A minibinder against a bdelloid F-box protein

Let us start with an arginine. It sits on a strand of our target, an F-box domain-containing protein from Bdelloidea, and offers a partner both a long hydrocarbon stem and a positively charged tip. Every structure and binding outcome here comes from computation, not experiment.

Here is the target: MKNRISISSKLETFPNEIFFEIFDRLLPSDLYQAFYGLNIRLNTILNDSRMRFRDNISSFNSKEFHLYIQNILPQILNRLVSFTFGTYDTDEYQQASCFLHTYSIDLTHFQHLRTLVIIKMTISDVPIIQSAVIRLIHLVNLRLSVDSNDVGRLSVVNITNDLLLGSRLKHVKMDMCARIVFENINQISNIEQLSIVWCQLQELTHLLQYTPQLYTLKATISGLNDSQNWIESFPINFTQQYNLRLRSLKLVIDSILFDHLLLFLQQLTELRSLWLLLNHYEYMNVDKWENLFKSSLVKLDQLDLTIALMKPILPVQTILFSTPSLICEKFNTKFWFDRGWCAKLHEYDHCIRLIVLNNMISTIKRLKRQ

And here is our starting binder: GKPKITREQWIRLNRLFIRMIRQEINWHAAGHGDDQLYKDWKKAYKKYKDYKKYLEDNFEIVN

Modelled complex:
Amino acid sequence: MKNRISISSKLETFPNEIFFEIFDRLLPSDLYQAFYGLNIRLNTILNDSRMRFRDNISSFNSKEFHLYIQNILPQILNRLVSFTFGTYDTDEYQQASCFLHTYSIDLTHFQHLRTLVIIKMTISDVPIIQSAVIRLIHLVNLRLSVDSNDVGRLSVVNITNDLLLGSRLKHVKMDMCARIVFENINQISNIEQLSIVWCQLQELTHLLQYTPQLYTLKATISGLNDSQNWIESFPINFTQQYNLRLRSLKLVIDSILFDHLLLFLQQLTELRSLWLLLNHYEYMNVDKWENLFKSSLVKLDQLDLTIALMKPILPVQTILFSTPSLICEKFNTKFWFDRGWCAKLHEYDHCIRLIVLNNMISTIKRLKRQ
Amino acid sequence: GKPKITREQWIRLNRLFIRMIRQEINWHAAGHGDDQLYKDWKKAYKKYKDYKKYLEDNFEIVN
Repeated sequence: MKNRISISSKLETFPNEIFFEIFDRLLPSDLYQAFYGLNIRLNTILNDSRMRFRDNISSFNSKEFHLYIQNILPQILNRLVSFTFGTYDTDEYQQASCFLHTYSIDLTHFQHLRTLVIIKMTISDVPIIQSAVIRLIHLVNLRLSVDSNDVGRLSVVNITNDLLLGSRLKHVKMDMCARIVFENINQISNIEQLSIVWCQLQELTHLLQYTPQLYTLKATISGLNDSQNWIESFPINFTQQYNLRLRSLKLVIDSILFDHLLLFLQQLTELRSLWLLLNHYEYMNVDKWENLFKSSLVKLDQLDLTIALMKPILPVQTILFSTPSLICEKFNTKFWFDRGWCAKLHEYDHCIRLIVLNNMISTIKRLKRQ
Repeated sequence: GKPKITREQWIRLNRLFIRMIRQEINWHAAGHGDDQLYKDWKKAYKKYKDYKKYLEDNFEIVN
């Protein structure tokens, strides 16, 4: 008893600025357990509107999570500026679904939230997040992750404008092992960075008409719909300019027609960085790449192109890979060298990869200009 | 002989393949020291390998 009172009295001799320095180094749960309830001044400091919290509860077990929701979150939630929840270890409980459904915590009560990260949510949780985002008026960064145990078969998730229309929303990442369908995209979004998985190229081109501030885009594009064709056809009339500000593009392409990919890419005339993972032999047509880079992507500085081919299941398919050095040589001409790019062929047990990257010389020149 | 692989089976095989490659690239970019990325890649590789073996054992794959 006496030692606790004496310690509290000594703590009160410190200026508030010293307490802010100490408190900045502690997690909110540790901070409240250590100091809350000692005396009125310390409680007042802990509840000061200048106190800002960043918390990540993804490592909590079920008991820690329950205690946090009941005892700590109500005291800090209107001062949280960054919040991460959902657990990577979901075998026993699903923290994200417990947060959203069991405890029914209303995300719109996070009045000052700028960054929201939700790990291993379910597809059924997505509508809740969509309805909340437009009401989180300070939200800048949104990252959603869906746990998927079936990577070979994709469920469908419908994304509406509500997810993209947060007034300050700039950065959206959706790491979902589900096919994304954009519904009712008809309002301008101010997002600057977008990362999505498993949409169709047509849907992406539609979205680009409504994201004029987009600077960085990462996407996985499926050329397949409803198991009809393994290479999907797109409308030929890709004629509209979509986004002049796009500087960085990362695409994973699952079997779309090369000519349709080229029609899309040729619209992105301000592009500086292109990262592609491709899985079909038709993409080894060097002349089509050269025409794209010569006529349309004239500002392109960084290239990371990987064409990964499954090793043949049948002997007749091995003919296409019997000349891998000749294919690679076509990507190592003066055209490519002048742009600072070189190609290498790598063989693995399960695939052959043609990789085109910036060479050492061009990398050094780029770093010297910075 | 064996029946021909269906279009849906070919699509599934390619999706498993590209997922495996993406996970391997992620693990390589992290310097091969991230245990969770390694486990993610191994899981993707096993799913791809098992499905490919199933198709090779039961179907004629032409294309």

The binder has 63 residues, and every residue I name with a higher number belongs to the target. Its first helix lies across the target's strands, meeting that arginine, Arg353, while its second helix reaches the loops around Met310 and His350. Each round mutates the best design so far, which I call the baseline.

Round 1. We begin with p.Trp10Ile and p.Ile11Met. Against the target, this form is predicted to perform about on a par with the baseline. Position 10 trades the target's Met310 for Leu314, while Met11 keeps Leu224 and adds Asn225. Both positions remain hydrophobic, which may be all these loops require. We keep the starting design.

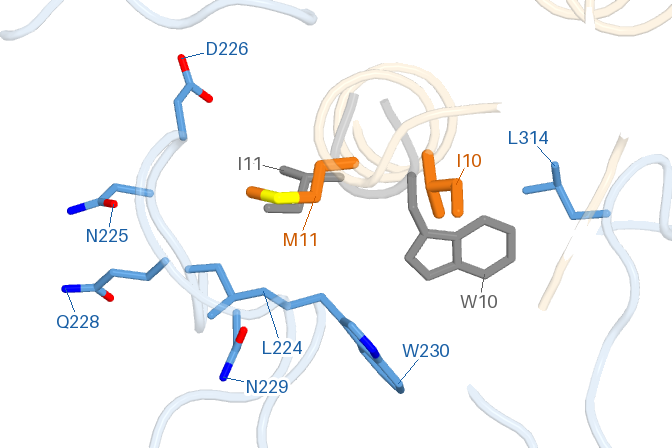
Here are p.Trp10Ile and p.Ile11Met near Leu224, Asn225 and Leu314, with old side chains gray, new ones orange and target residues blue. In every panel, a dashed line is a polar contact in that particular model; a bond that most other predictions lack is treated as absent in the text.

Round 2. Next come p.Leu13Phe and p.Arg15Asn, a change that badly hurts predicted binding. The variant cannot be placed reliably on the target. In the baseline, Leu13 touches Met310, and Arg15 lies against Trp198, hydrogen-bonds to Ser222 and forms a salt bridge with Asp254. A short, neutral asparagine could hardly do all that, though this pair alone cannot assign the blame.

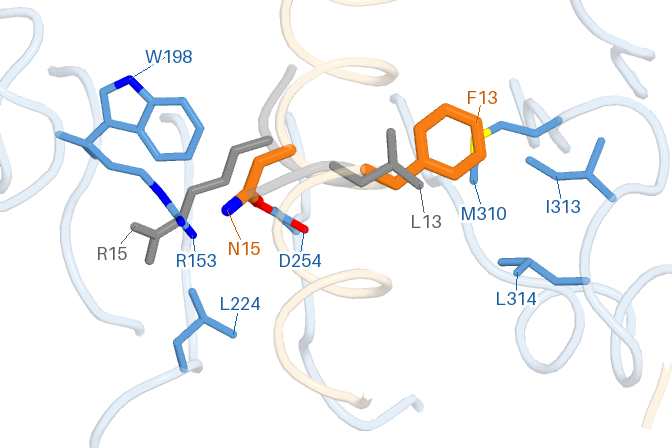
We see p.Leu13Phe and p.Arg15Asn with target Trp198, Asp254 and Met310.

Round 3. Now p.Leu13Phe is paired with p.Tyr48Trp. The change does little to the binder's computed affinity, and the baseline stands. Both positions stay on the target's Met310, with Phe13 adding Ile313 and Trp48 adding His350. These loops seem to accept larger rings without rewarding them. Since Phe13 is tolerated here, suspicion for the previous round falls on Asn15.

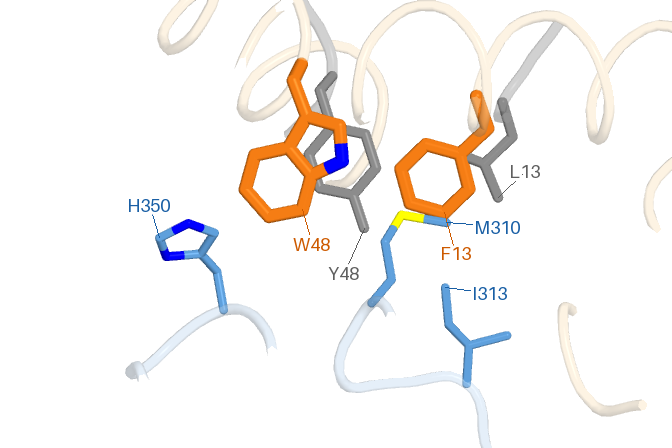
This view shows p.Leu13Phe and p.Tyr48Trp beside target Met310, Ile313 and His350.

Round 4. Take p.Arg15Tyr with p.Ile21Phe. Put simply, they are expected to make this binder stick far less tightly. No dependable complex emerges, so we reason from the old contacts. Tyrosine cannot replace the salt bridge to Asp254, and phenylalanine may crowd the space Ile21 fills among Leu277, Ala308 and Arg353. Either or both could be responsible.

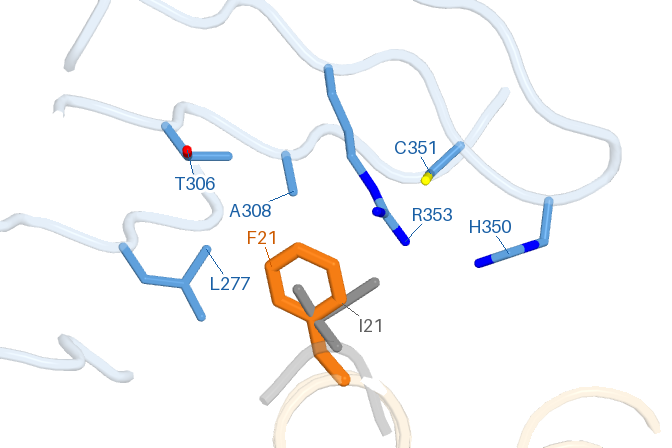
Target Leu277, Ala308 and Arg353 surround p.Ile21Phe.

Round 5. In the p.His28Glu variant, predicted recognition of the target is improved over the baseline. His28 has no consistent partner, whereas Glu28 forms a salt bridge with the target's Arg353, plausibly the source of the gain. Along the helix, Ile21 exchanges Arg353 for Cys351, and Phe17 picks up Asn279. This variant becomes our baseline.

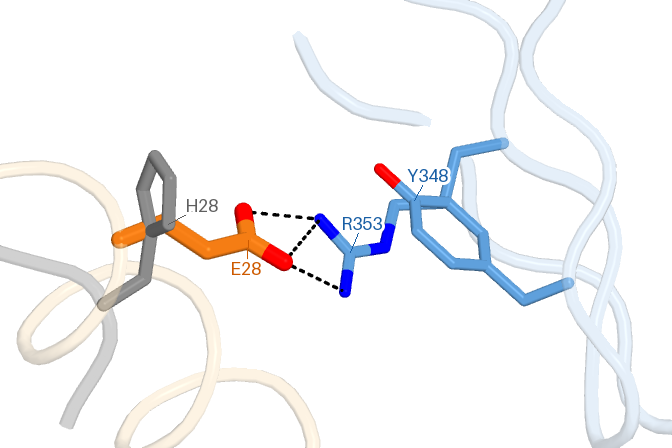
Here p.His28Glu appears with target Tyr348 and Arg353.

Round 6. We move to p.Arg12Asn and p.Ile18Tyr. This form is predicted to perform far worse than the baseline. Position 12 only grazes the target, at Val151 before and Arg153 after. Ile18 nestles among Val252, Leu277 and Asn279; Tyr18 keeps them, spreads further and hydrogen-bonds to Asn279 and the Ile253 backbone, while Phe17 loses Asn279. The richer contacts do not explain the drop, although the ring may be too bulky here.

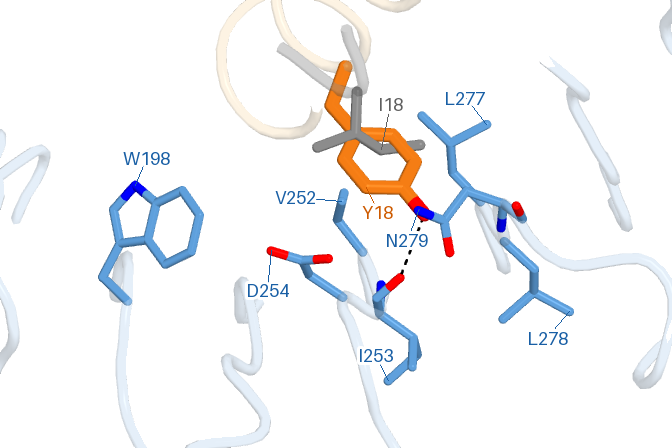
We see p.Ile18Tyr among target Val252, Ile253, Leu277 and Asn279.

Round 7. The next pair, p.Leu13Trp and p.Ile25Glu, hurts modelled binding. Trp13 keeps the target's Met310 and adds Pro312, while position 25 moves from Thr306 to Trp275, with no salt bridge for its new charge. The second helix gains contacts, but Ile18 loses Val252 and Leu277, and Phe17 loses Asn279. The first helix may sit less snugly, through either mutation.

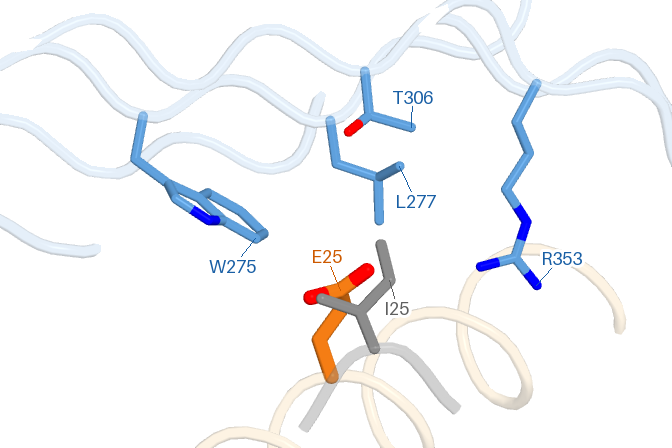
This close-up places p.Ile25Glu near target Trp275, Thr306 and Arg353.

Round 8. Consider p.Ile25Phe alone. Within the binder, this change decreases predicted affinity for the target. Again position 25 leaves Thr306 for Trp275. Despite new contacts elsewhere, Arg15 comes away from Trp198, and Ile21 gives up Ala308 and Cys351 for Arg353. I read that as a large ring nudging the helix out of its seat.

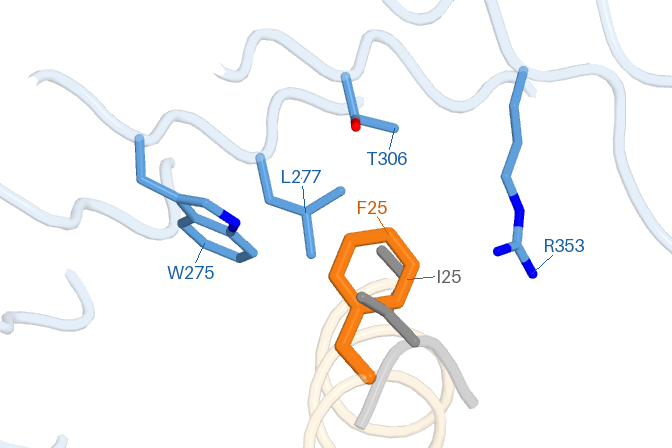
Target Trp275, Leu277 and Thr306 frame p.Ile25Phe.

Round 9. What about p.Ile25Thr? It is expected to make the binder stick less tightly. Threonine is branched like isoleucine, but smaller and polar; it loses Thr306 and merely brushes Trp275 and Arg353. Glutamate, phenylalanine and threonine all give up Thr306, which suggests that this spot prefers both the size and the greasiness of isoleucine. Ile25 stays.

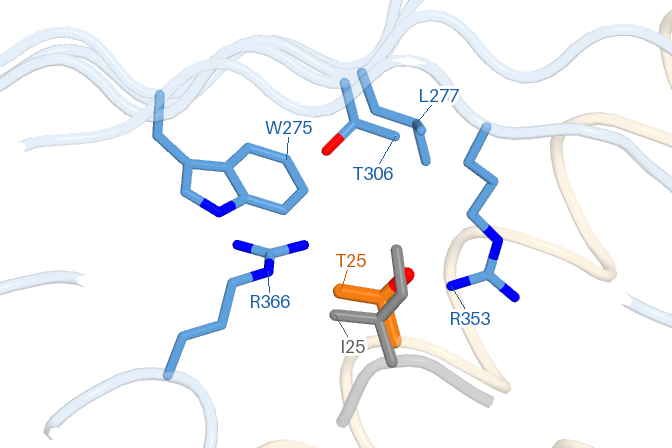
Here is p.Ile25Thr with target Trp275, Thr306 and Arg353.

Round 10. With p.Ile21Tyr, computed recognition of the target is far poorer than in the baseline. Ile21 fits against Leu277, Ala308 and Cys351, and the tyrosine variant finds no trustworthy bound arrangement. A long ring with a polar tip probably overfills this hydrophobic patch, a reading that also fits Phe21 in round 4.

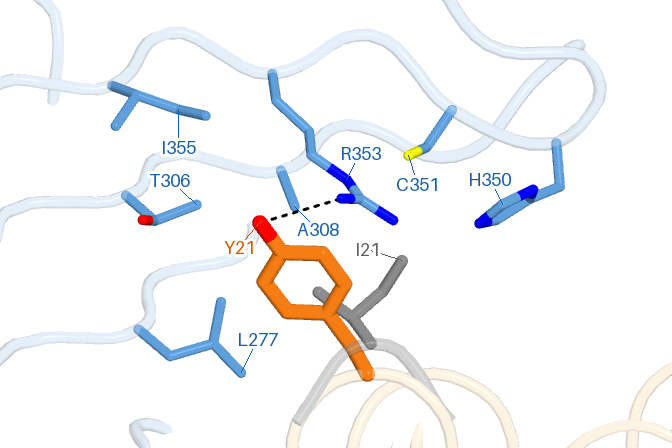
We see p.Ile21Tyr beside target Leu277, Ala308 and Cys351.

Round 11. Now a charge reversal, p.Arg12Glu. Against the target, this form is predicted to perform much like the baseline. Where Arg12 skims Val151, Glu12 rests against Arg153 and forms a salt bridge with it. Perhaps an ion pair on this loop barely repays the cost of shedding water. The mutation is not carried forward.

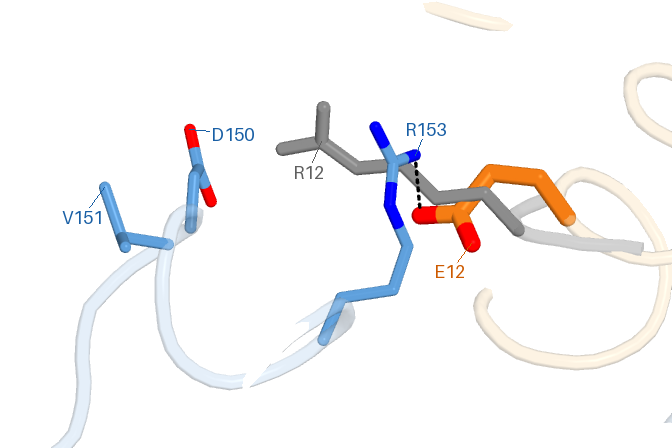
This view shows p.Arg12Glu with target Asp150, Val151 and Arg153.

Round 12. Here we combine p.Glu24Met and p.Tyr48Arg. The change severely hurts predicted binding, and the binder's placement becomes uncertain. In the baseline, Glu24 hydrogen-bonds to His350 and pairs with Arg353, while Tyr48 leans on Met310. Methionine removes the acid, and arginine brings charge to a hydrophobic contact. Both are plausible costs, and we cannot separate them.

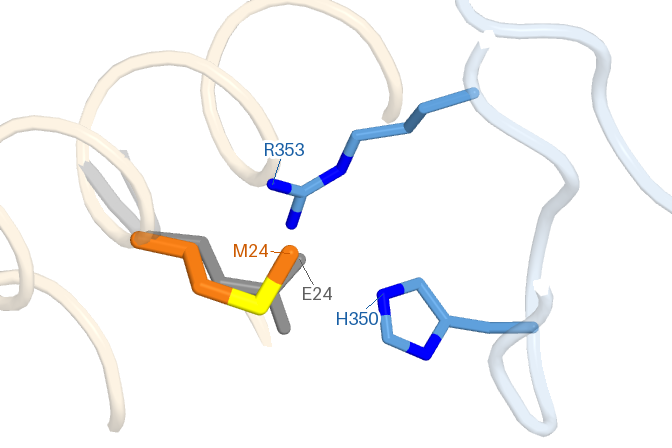
Laid onto the baseline's pose, p.Glu24Met appears with target His350 and Arg353.

Round 13. Next are p.Arg12Tyr and p.Arg19Val. Together they increase the binder's computed affinity. Tyr12 settles against Gly152, where Arg12 only grazes Val151, and Val19 keeps its predecessor's contact with Trp198. Glycine leaves backbone open for a flat ring, and removing positive charges near the target's Arg153 might also help. Neither mutation earns sole credit, and both enter the baseline.

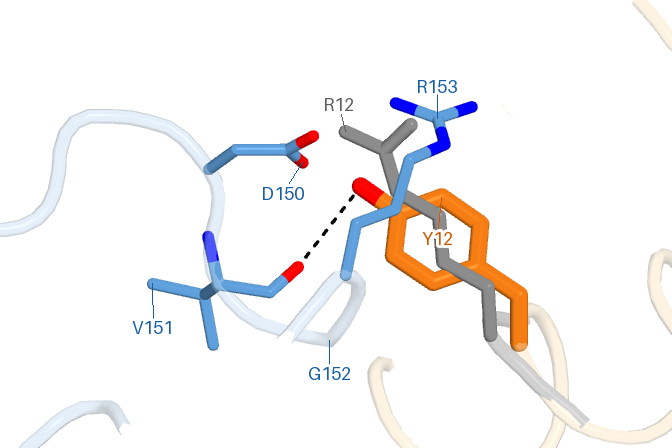
Target Asp150, Val151, Gly152 and Arg153 accompany p.Arg12Tyr.

Round 14. We turn to p.Val19Tyr and p.Arg22Glu. Put simply, they are predicted to make this binder stick more tightly. Position 19 shifts from Trp198 to Val151, position 22 keeps Val252 and gains a salt bridge with Lys218, and Trp10 picks up Leu314. An acid should suit that target lysine better than arginine does, but Tyr19 may contribute too. We carry both forward.

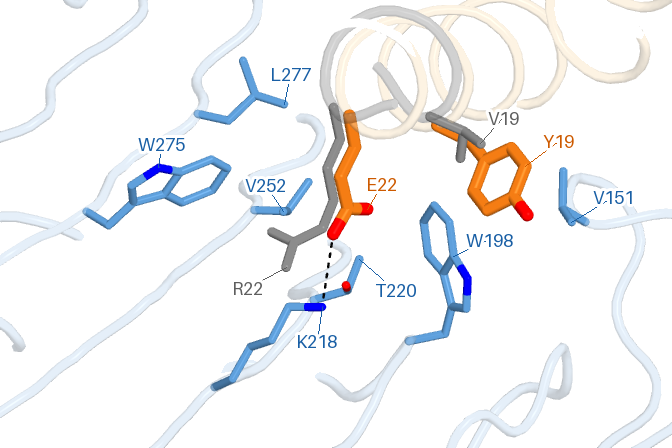
Here are p.Val19Tyr and p.Arg22Glu with target Val151, Trp198, Lys218 and Val252.

Round 15. In the p.Glu28Ile variant, modelled recognition is far poorer than in the baseline. Isoleucine cannot maintain the salt bridge to the target's Arg353, and no reliable complex remains to inspect. With both histidine and isoleucine trailing glutamate here, the negative charge is probably what counts.

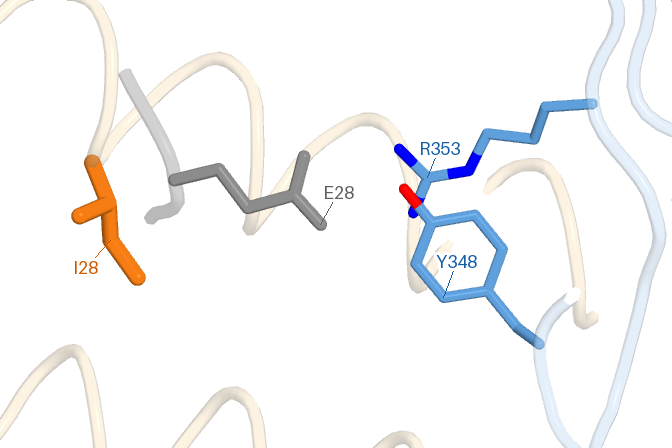
We see p.Glu28Ile, overlaid on the baseline's pose, near target Tyr348 and Arg353.

Round 16. On the second helix, take p.Lys52His. This form is predicted to perform roughly as the baseline does. Lys52 hydrogen-bonds to the backbone of Lys311 and lies along Ile313, whereas His52 only skims that loop. The binder's Ile61 gains Leu314, which may compensate, or the lysine's contacts may simply be worth little. The baseline stands.

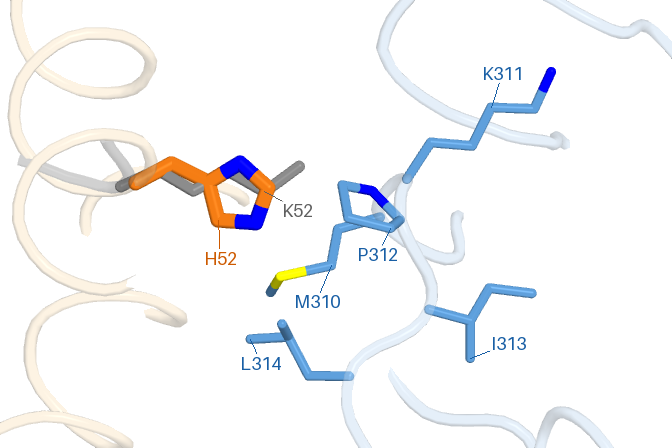
This close-up shows p.Lys52His along target Met310, Lys311, Pro312 and Ile313.

Our best design is therefore the one from round 14, with predicted binding far better than the start's. Relative to that start, it carries p.Arg12Tyr, p.Arg19Tyr, p.Arg22Glu and p.His28Glu.

Here is its sequence: GKPKITREQWIYLNRLFIYMIEQEINWEAAGHGDDQLYKDWKKAYKKYKDYKKYLEDNFEIVN

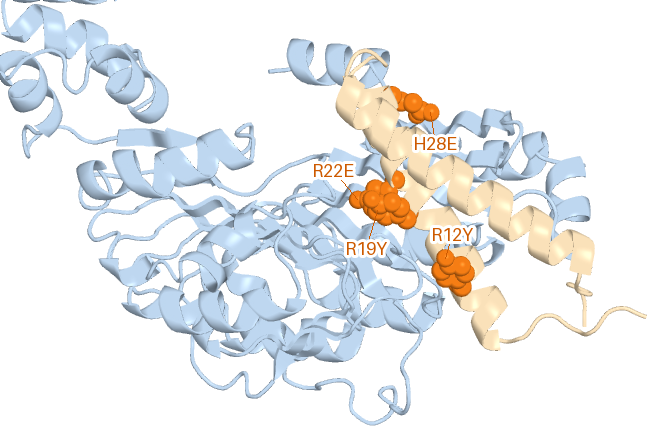
The whole complex shows the target in pale blue, the binder in pale orange and the side chains that differ from the start as orange spheres.

So what does this target want? The predictions favor a helix with a hydrophobic center and matched charges around it. In the confidently modelled final complex, the binder's Phe17, Ile18, Ile21 and Ile25 cover the strands around Leu277 and Ala308. Glu24 and Glu28 both pair with the target's Arg353, Glu22 meets Lys218, and Arg15 answers Asp254. Tyrosines at 12 and 19 lie against the loop from Asp150 to Arg153. Single mutations make the clearest case for isoleucine at 21 and 25 and an acid at 28.

The predictions argue against aromatic rings at 21 or 25, a polar residue at 25 and loss of the acid at 28. Paired mutations also warn, less directly, against tyrosine at 18 and against replacing Arg15 or the pair Glu24 and Tyr48. There appears to be more freedom along the target's loops, where binder positions 10, 11, 13 and 48 accept some other hydrophobic side chains, although extra contacts there need not mean tighter predicted binding.